# Fitting an antibody to a charged strand and its neighbouring helix

How does an antibody grip a surface where charged and nonpolar groups lie side by side? On this halobacterial output domain-containing protein from Natronoarchaeum, a strand bearing lysine, arginine and glutamate sits beside an alanine-rich stretch of helix. Covering such a site strips water from its charges, a cost that new interactions must repay. All structures and binding outcomes described here are computed, not measured.

Target sequence: MTGTTHGGHDRQQRIKREWDETTPPSTALVRAVANARGVEPTDLRPLYEVVDAEALDSLVRERDVTMTVEYHDFLATIHGDGRIELVDCEDES

Starting antibody Fv: VH: EVQLVESGGGLVQPGGSLRLSCAASGFTISSNFIHWVRQAPGQGLEWVAYIDPRDGDTSYADSVKGRFTISADTSKNTAYLQMNSLRAEDTAVYYCARPAVYDGGVKLYDEFEYWGQGTLVTVSS VL: DIQMTQSPSSLSASVGDRVTITCRASQSINNLFAWYQQKPGKAPKLLIYSASKLLSGVPSRFSGSRSGTDFTLTISSLQPEDFATYYCQQYDFRSDTFTFGQGTKVEIK

The predicted pose of the binder on its target:
Amino acid sequence: MTGTTHGGHDRQQRIKREWDETTPPSTALVRAVANARGVEPTDLRPLYEVVDAEALDSLVRERDVTMTVEYHDFLATIHGDGRIELVDCEDES
Amino acid sequence: EVQLVESGGGLVQPGGSLRLSCAASGFTISSNFIHWVRQAPGQGLEWVAYIDPRDGDTSYADSVKGRFTISADTSKNTAYLQMNSLRAEDTAVYYCARPAVYDGGVKLYDEFEYWGQGTLVTVSS
Amino acid sequence: DIQMTQSPSSLSASVGDRVTITCRASQSINNLFAWYQQKPGKAPKLLIYSASKLLSGVPSRFSGSRSGTDFTLTISSLQPEDFATYYCQQYDFRSDTFTFGQGTKVEIK
């Protein structure tokens, strides 16, 4: 029997972060990934090469949409309620 | 002023149980991880467990899995550590702690900025 | 699980000395790493987060760095208030666990 426990063995392992309301979600995503990798944000490939940053900011902030983006070997999920979750992507090239 | 105050420590026999409390003030635990970290006399620090009261997510060190249960009561702004099947090696000062660091508008949850004063648990026959 | 090996276990130094403390992770980890100072009878104090970032209010003589799986805390000019025990700590997000090094006691020579 699996998945019957409250957030137990069936949760994905993840780095948890939170963004504050004064920071654009796209900026917070880049900073969270840079922090987890131990690099500067400018060392990462630009986010606009992966997603429309303005659209991301608008959807998450204004529409309370949850967005998931693959970025620098993370599957990054951004929630309208301020949560950011990074899941390590295996087997990417 | 952020404060964490532990209570409930004491002397207990092996195989016994004890419940520790971590009363928080100056912030709400509903939006913050709460951790327990222990330190045996003359020894180093050992992480024990955390709870994320927002979604109930928990994690435990292997040394306490199955014996300890962390919980939170957001209405009392208090976290708890239920310790069962206590052993001599569980003798320690138990601290509660919370992360609070912001890095460029991003809150981190993987280091401990605030700590309580600790409560001593002694497991002895 | 990741094991942290902290060295030295103790050292003796004089005021003004440069002090270096090292933690080695048993395997490659992300930059989820911190340094703490603890004085007798007190709770630990966070000094460094994210391997190299200084917490606000911590003196600039403290610094952290990373080279691969080796993490270093440096005190550039030891002060009387720096005699304490120092701990490294990492978060392993894959096992969702936290691990401390065994500590380094810095004593007056």

Antibody residues are marked VH or VL and numbered sequentially along each chain; residues without a chain label belong to the target. Each trial modifies the current lead, initially the starting Fv, and is compared with it.

## The VH loops along the charged strand

Trial 1 pairs VH Y109S with VH E113A, both in CDR-H3, and is predicted to bind worse. The tyrosine lies across K16, R17 and E18 and hydrogen-bonds to E18, whereas serine only bonds to the K16 backbone. VH position 113 has no lasting contact either way. Losing the aromatic cover probably outweighs the salt bridges gained elsewhere, though neither substitution is tested alone.

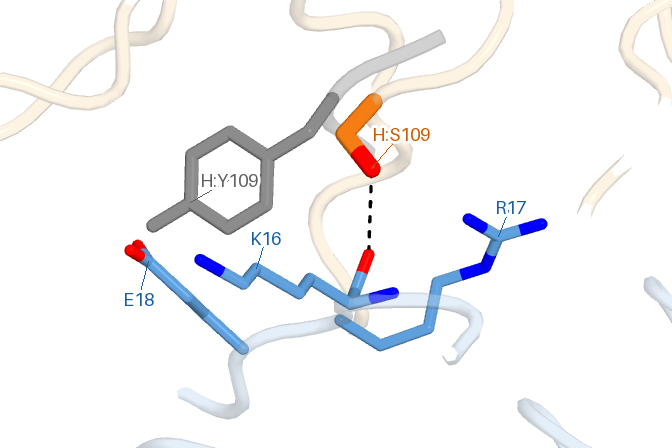
VH Y109S beside K16, R17 and E18, with the old side chain in gray, the new one in orange and target residues in blue. These views use one predicted model apiece and draw its polar contacts as dashes; some don't hold up in repeat predictions, and the text doesn't count them.

Trial 2, VH G56N in CDR-H2, is expected to make little difference. Neither residue engages the target steadily, and neighbouring VH D57 stops resting against R11 at no evident cost. The starting Fv remains the current lead.

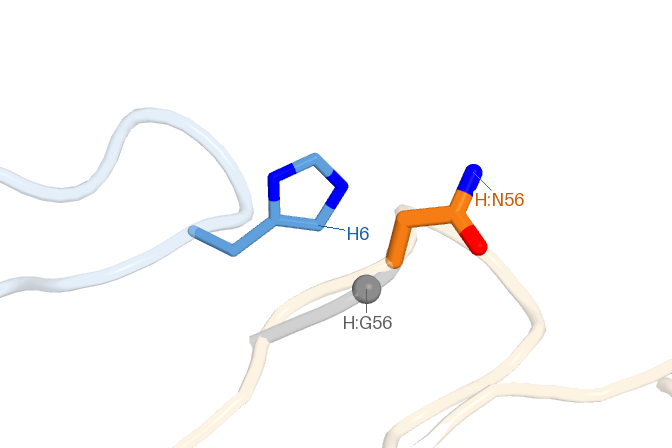
VH G56N, shown with target H6.

In trial 3, VH F33E in CDR-H1 is expected to help. Phenylalanine merely leans against K16, while glutamate forms a salt bridge with it, so an acid appears to suit this lysine better than a ring does. Salt bridges also appear from VH D57 to R14 and from VH K107 to E18, and VH L108 meets N35. This design becomes the current lead.

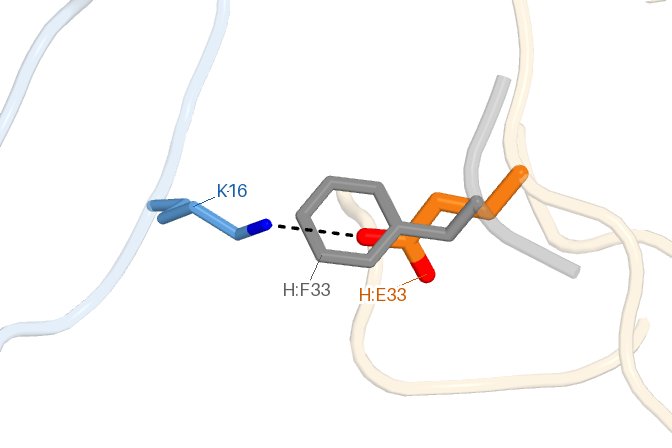
VH F33E next to target K16.

## CDR-L3 and the tip of CDR-H3

Trial 4 introduces VL R94W in CDR-L3 and is predicted to bind much worse. In the current lead, the arginine rests against Q13. Tryptophan lies against H9 instead and bonds to Q13 through its backbone. Meanwhile VH K107 loses its bridge to E18, and VL N31 loses contacts with N35 and A36, suggesting that the bulky ring disturbs more than its own surroundings.

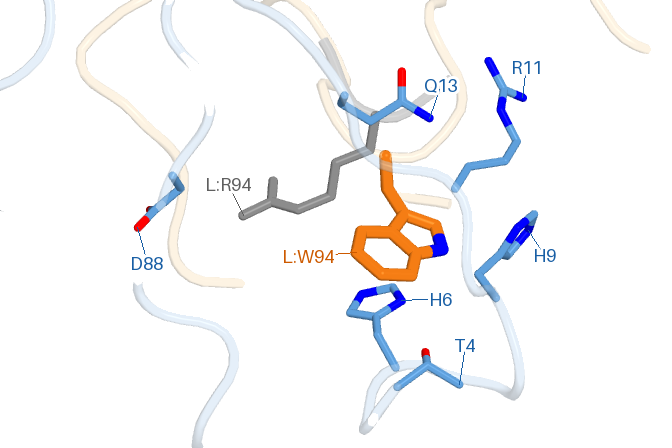
VL R94W among target residues including H9, R11, Q13 and D88.

Trial 5, VH G105L at the tip of CDR-H3, is expected to hurt. The glycine makes a backbone-to-backbone hydrogen bond with D20, which leucine trades for contact with T23. The antibody shifts, losing contacts with R31, A32 and N35 on the helix. Glycine can adopt backbone angles that other residues find costly, and this turn may depend on that freedom.

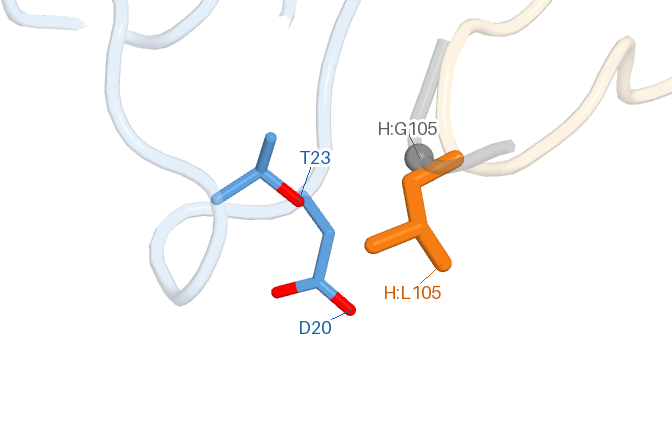
VH G105L with target D20 and T23.

With VH K107R in CDR-H3 and VL F93W in CDR-L3, trial 6 is predicted to bind better. Arginine preserves the lysine's backbone hydrogen bond, packing and salt bridge with E18. Tryptophan covers Q13, R14 and I15 as phenylalanine does, and also reaches D88. Its broader ring may offset the packing lost between VH L108 and N35 and between VL R94 and Q13, but the credit cannot be divided. Both substitutions enter the current lead.

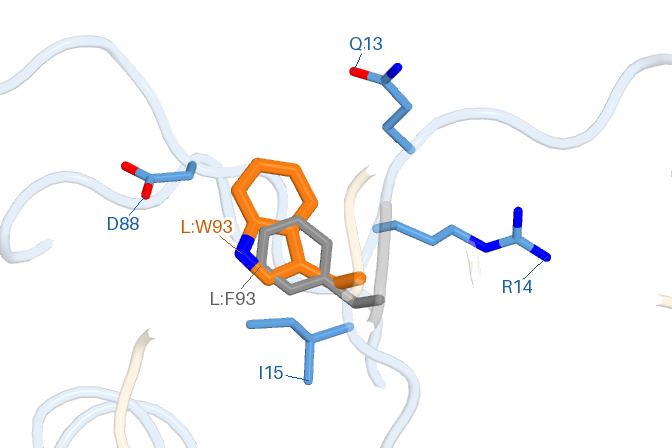
VL F93W against target Q13, R14, I15 and D88.

## Where the helix meets the strand

Trial 7 places VL S50P in CDR-L2 and is expected to hurt badly. Serine hydrogen-bonds to N35, while proline, which has no donor and constrains the backbone, only grazes it. The antibody moves, and despite some new contacts, the CDR-H2 acids lose salt bridges to R14 and K16. This small polar residue may help position the whole Fv.

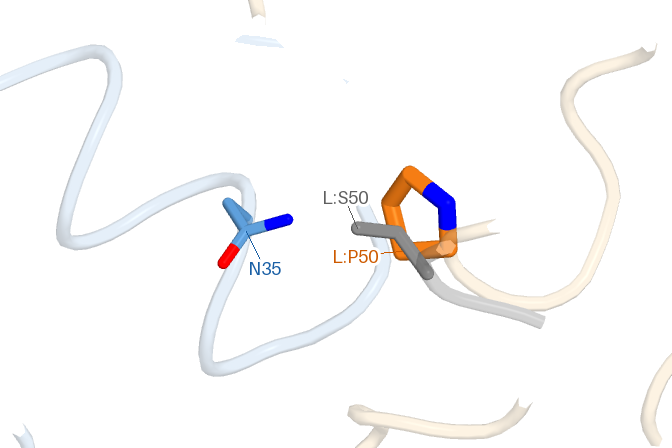
VL S50P beside target N35.

Trial 8 combines VH R107W with VL D96K in CDR-L3, and the design is predicted to bind far worse. The arginine pairs with E18, while the aspartate has no stable partner in the current lead. The variant cannot be placed reliably on the target, so its contacts are unknown. Removing a salt bridge and adding a lysine near a basic surface are both plausible causes.

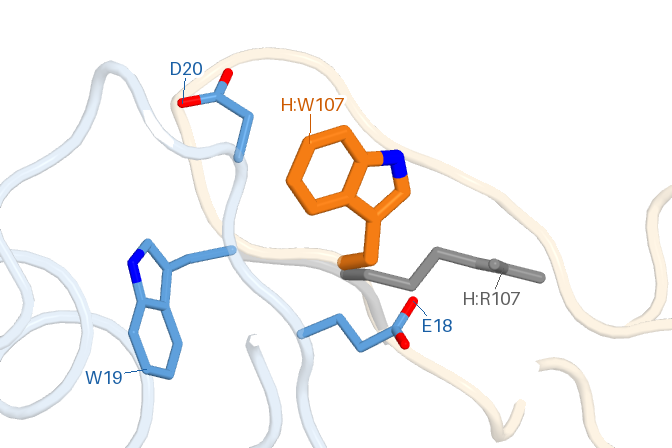
VH R107W with target E18, W19 and D20.

In trial 9, the CDR-H3 substitutions VH G104L and VH D110N are expected to hurt considerably. Leucine keeps the glycine's backbone bond to R31 and adds side-chain contact there. Asparagine replaces the salt bridge to R17 with hydrogen bonds to R17 and N35. The Fv settles differently, VH E33 loses its bridge to K16, and VH D55 approaches the like-charged E85. Neutralizing the aspartate may contribute, but the leucine could share the blame.

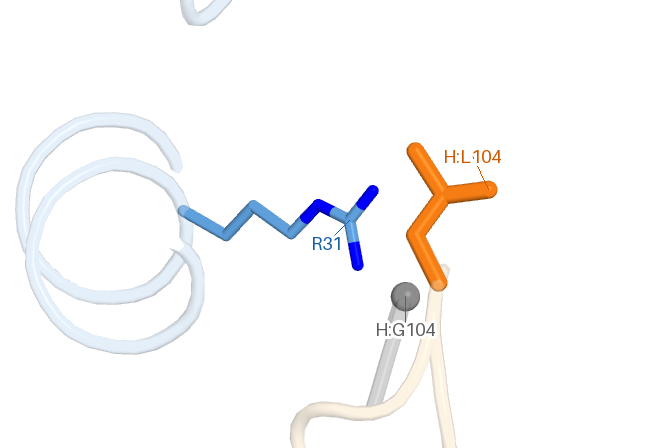
VH G104L next to target R31.

## The VL loops and their neighbours

Trial 10, VL D96G, leaves predicted binding about the same. The aspartate has no steady contact at this stage, and glycine just brushes Q13. A new salt bridge from VL R94 to E92 brings no clear benefit, so the current lead keeps its aspartate.

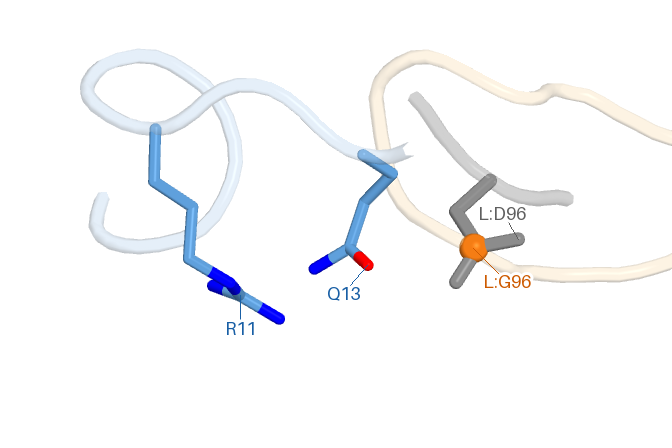
VL D96G with target R11 and Q13.

Trial 11 tests VL R94N, which is predicted to bind much worse. The arginine's backbone hydrogen bond to Q13 gives way to a glancing contact, and the antibody changes position. Both a larger and a smaller replacement have now fared poorly, although the arginine's modest contacts do not explain such large penalties.

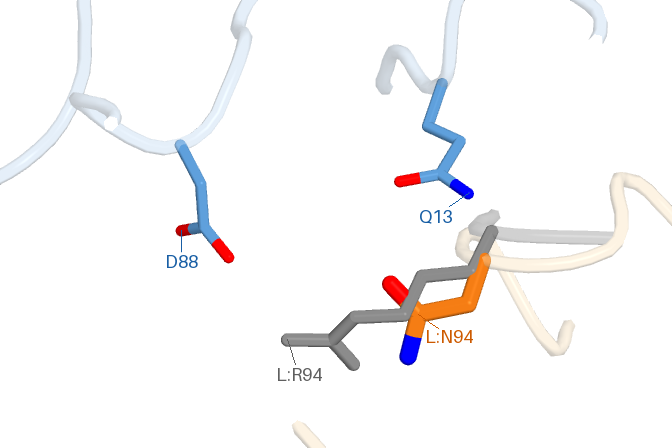
VL R94N with target Q13 and D88.

Together, VH V106L in CDR-H3 and VL R94V in trial 12 are expected to hurt severely. VH V106 nestles against R17, A28 and A32, and leucine exchanges A28 for R31. The new VL valine hardly reaches Q13, the Fv shifts, and VH D103 loses its bond to N35. The result fits the earlier sensitivity of VL R94, so it says little about the leucine alone.

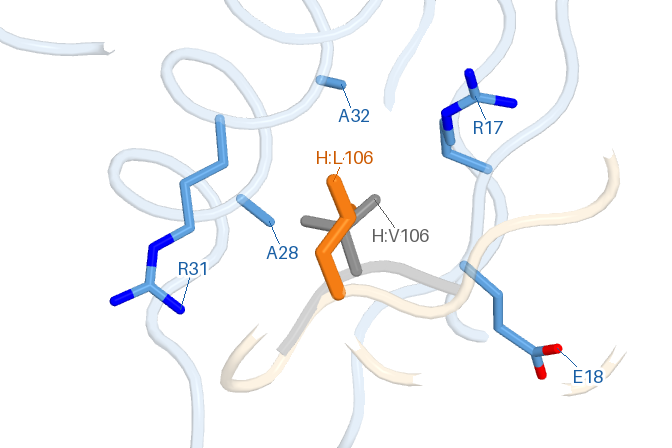
VH V106L among target R17, E18, A28, R31 and A32.

Trial 13 makes VL N30L in CDR-L1 and is predicted to bind better. Asparagine only skims I15, A36, F74 and D88, whereas leucine settles against the ring of F74. This largely nonpolar patch probably suits a hydrocarbon better than an amide, which gives up hydrogen bonds to water when buried. Framework residue VL R66 also gains a bond to the R37 backbone. The leucine joins the current lead.

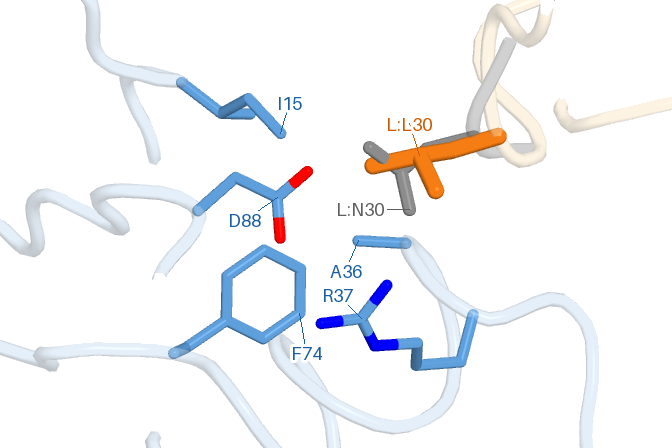
VL N30L near target I15, A36, R37, F74 and D88.

## CDR-H3 between R17 and the helix

In trial 14, VH D110M is expected to hurt. The aspartate's salt bridge to R17 disappears, and methionine finds no lasting partner, although VH L108 gains contact with N35. Along with the asparagine of trial 9, this suggests that the negative charge matters here.

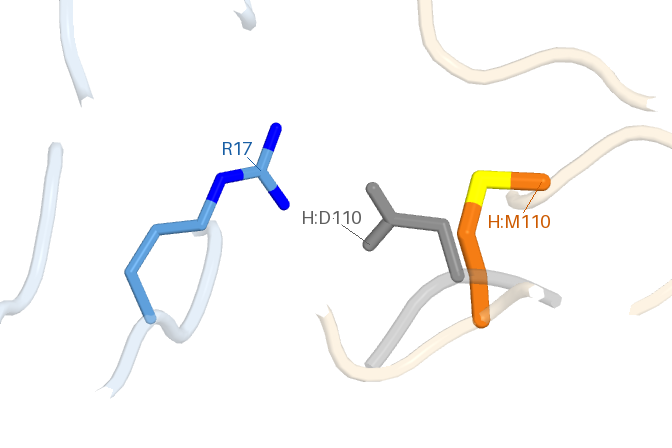
VH D110M beside target R17.

Trial 15, VH V106I, is predicted to bind about as well as the current lead. Isoleucine stays against A28 and A32 but gives up R17. It shares valine's branching next to the backbone, which may explain why it is tolerated. The valine is retained.

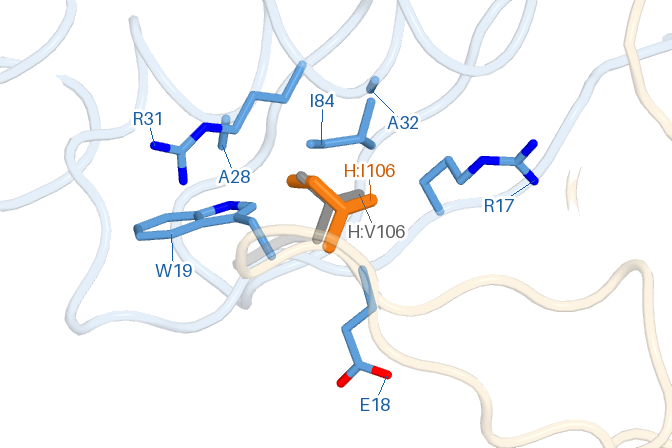
VH V106I among target residues including R17, A28 and A32.

With VH V106F, trial 16 is predicted to bind worse. The ring contacts W19 and R31 in place of R17, A28 and A32, as though too large for the valine's niche. VL Y91 gains a bond to the R14 backbone, but the losses include the VH D103 bond to N35 and the packing of VH Y109 against E18.

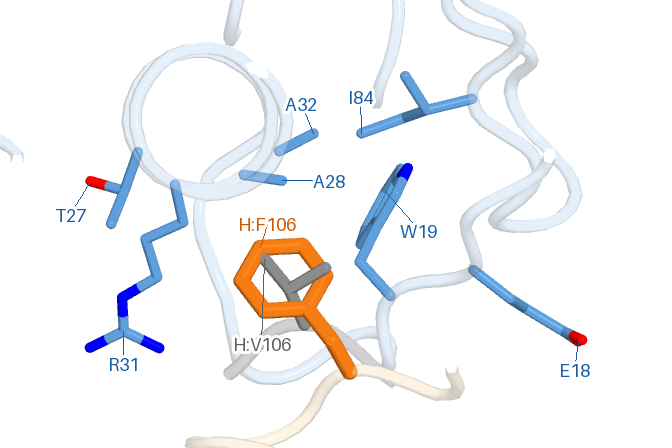
VH V106F among target residues including W19, A28, R31 and A32.

Trial 17, VH V106D, is expected to hurt greatly. Aspartate forms a salt bridge with R31 but abandons the valine's packing. The antibody shifts, and hydrogen bonds to R31, N35 and R37 are lost. A new charge pair apparently cannot replace a nonpolar fit against the alanines.

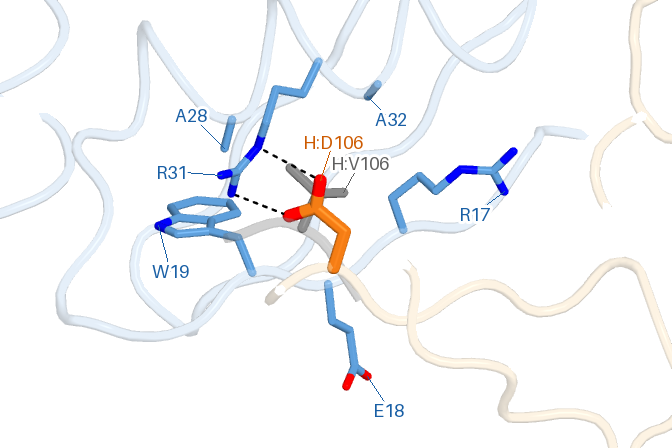
VH V106D among target residues including R17, A28, R31 and A32.

For trial 18, VH G104Q, predicted binding is essentially unchanged. Glutamine keeps the backbone bond to R31 and lays its side chain along that residue, with no clear gain. The glycine stays, though it seems dispensable here.

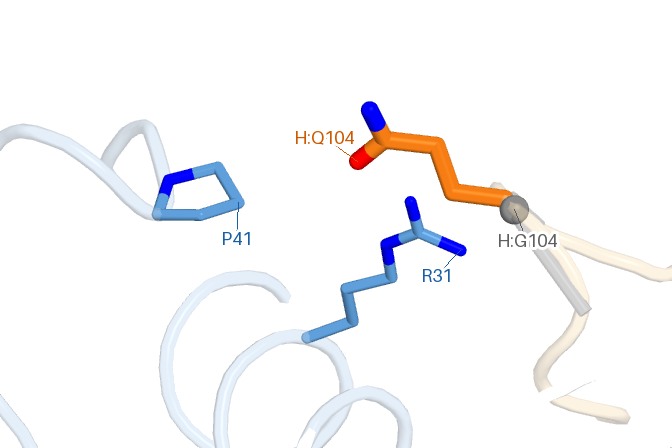
VH G104Q with target R31 and P41.

## The interface as a whole

The best design is the lead from trial 13, carrying VH F33E, VH K107R, VL N30L and VL F93W. It is predicted to bind far better than the starting Fv, and its interface is modelled with confidence.

Final Fv: VH: EVQLVESGGGLVQPGGSLRLSCAASGFTISSNEIHWVRQAPGQGLEWVAYIDPRDGDTSYADSVKGRFTISADTSKNTAYLQMNSLRAEDTAVYYCARPAVYDGGVRLYDEFEYWGQGTLVTVSS VL: DIQMTQSPSSLSASVGDRVTITCRASQSILNLFAWYQQKPGKAPKLLIYSASKLLSGVPSRFSGSRSGTDFTLTISSLQPEDFATYYCQQYDWRSDTFTFGQGTKVEIK

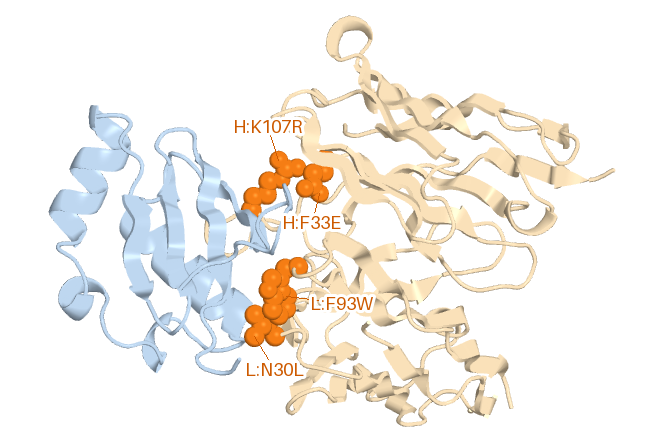
The whole final complex, with the target in pale blue, the antibody in pale orange and side chains that differ from the start as orange spheres.

The predictions favor acids facing the target's basic residues: VH E33, VH D52, VH D55 and VH D57 around R11, R14 and K16, and VH D110 opposite R17. The acidic E18 is met by VH R54 and VH R107, while the ring of VH Y109 covers the strand. Nonpolar contacts call for a matched size, with valine or isoleucine at VH 106 against A28 and A32, and leucine at VL 30 against F74. Tryptophan at VL 93 is favored too, though it is tested only alongside VH R107.

The predictions also favor keeping glycine at VH 105 for the backbone bond to D20, serine at VL 50 for N35, and arginine at VL 94, whose role remains unexplained. They argue against an aromatic ring or an acid at VH 106, proline at VL 50, and removing the charge at VH 110. Above all, they warn against buying one new contact at the price of moving the antibody, since every trial with a modelled shift is predicted to bind worse.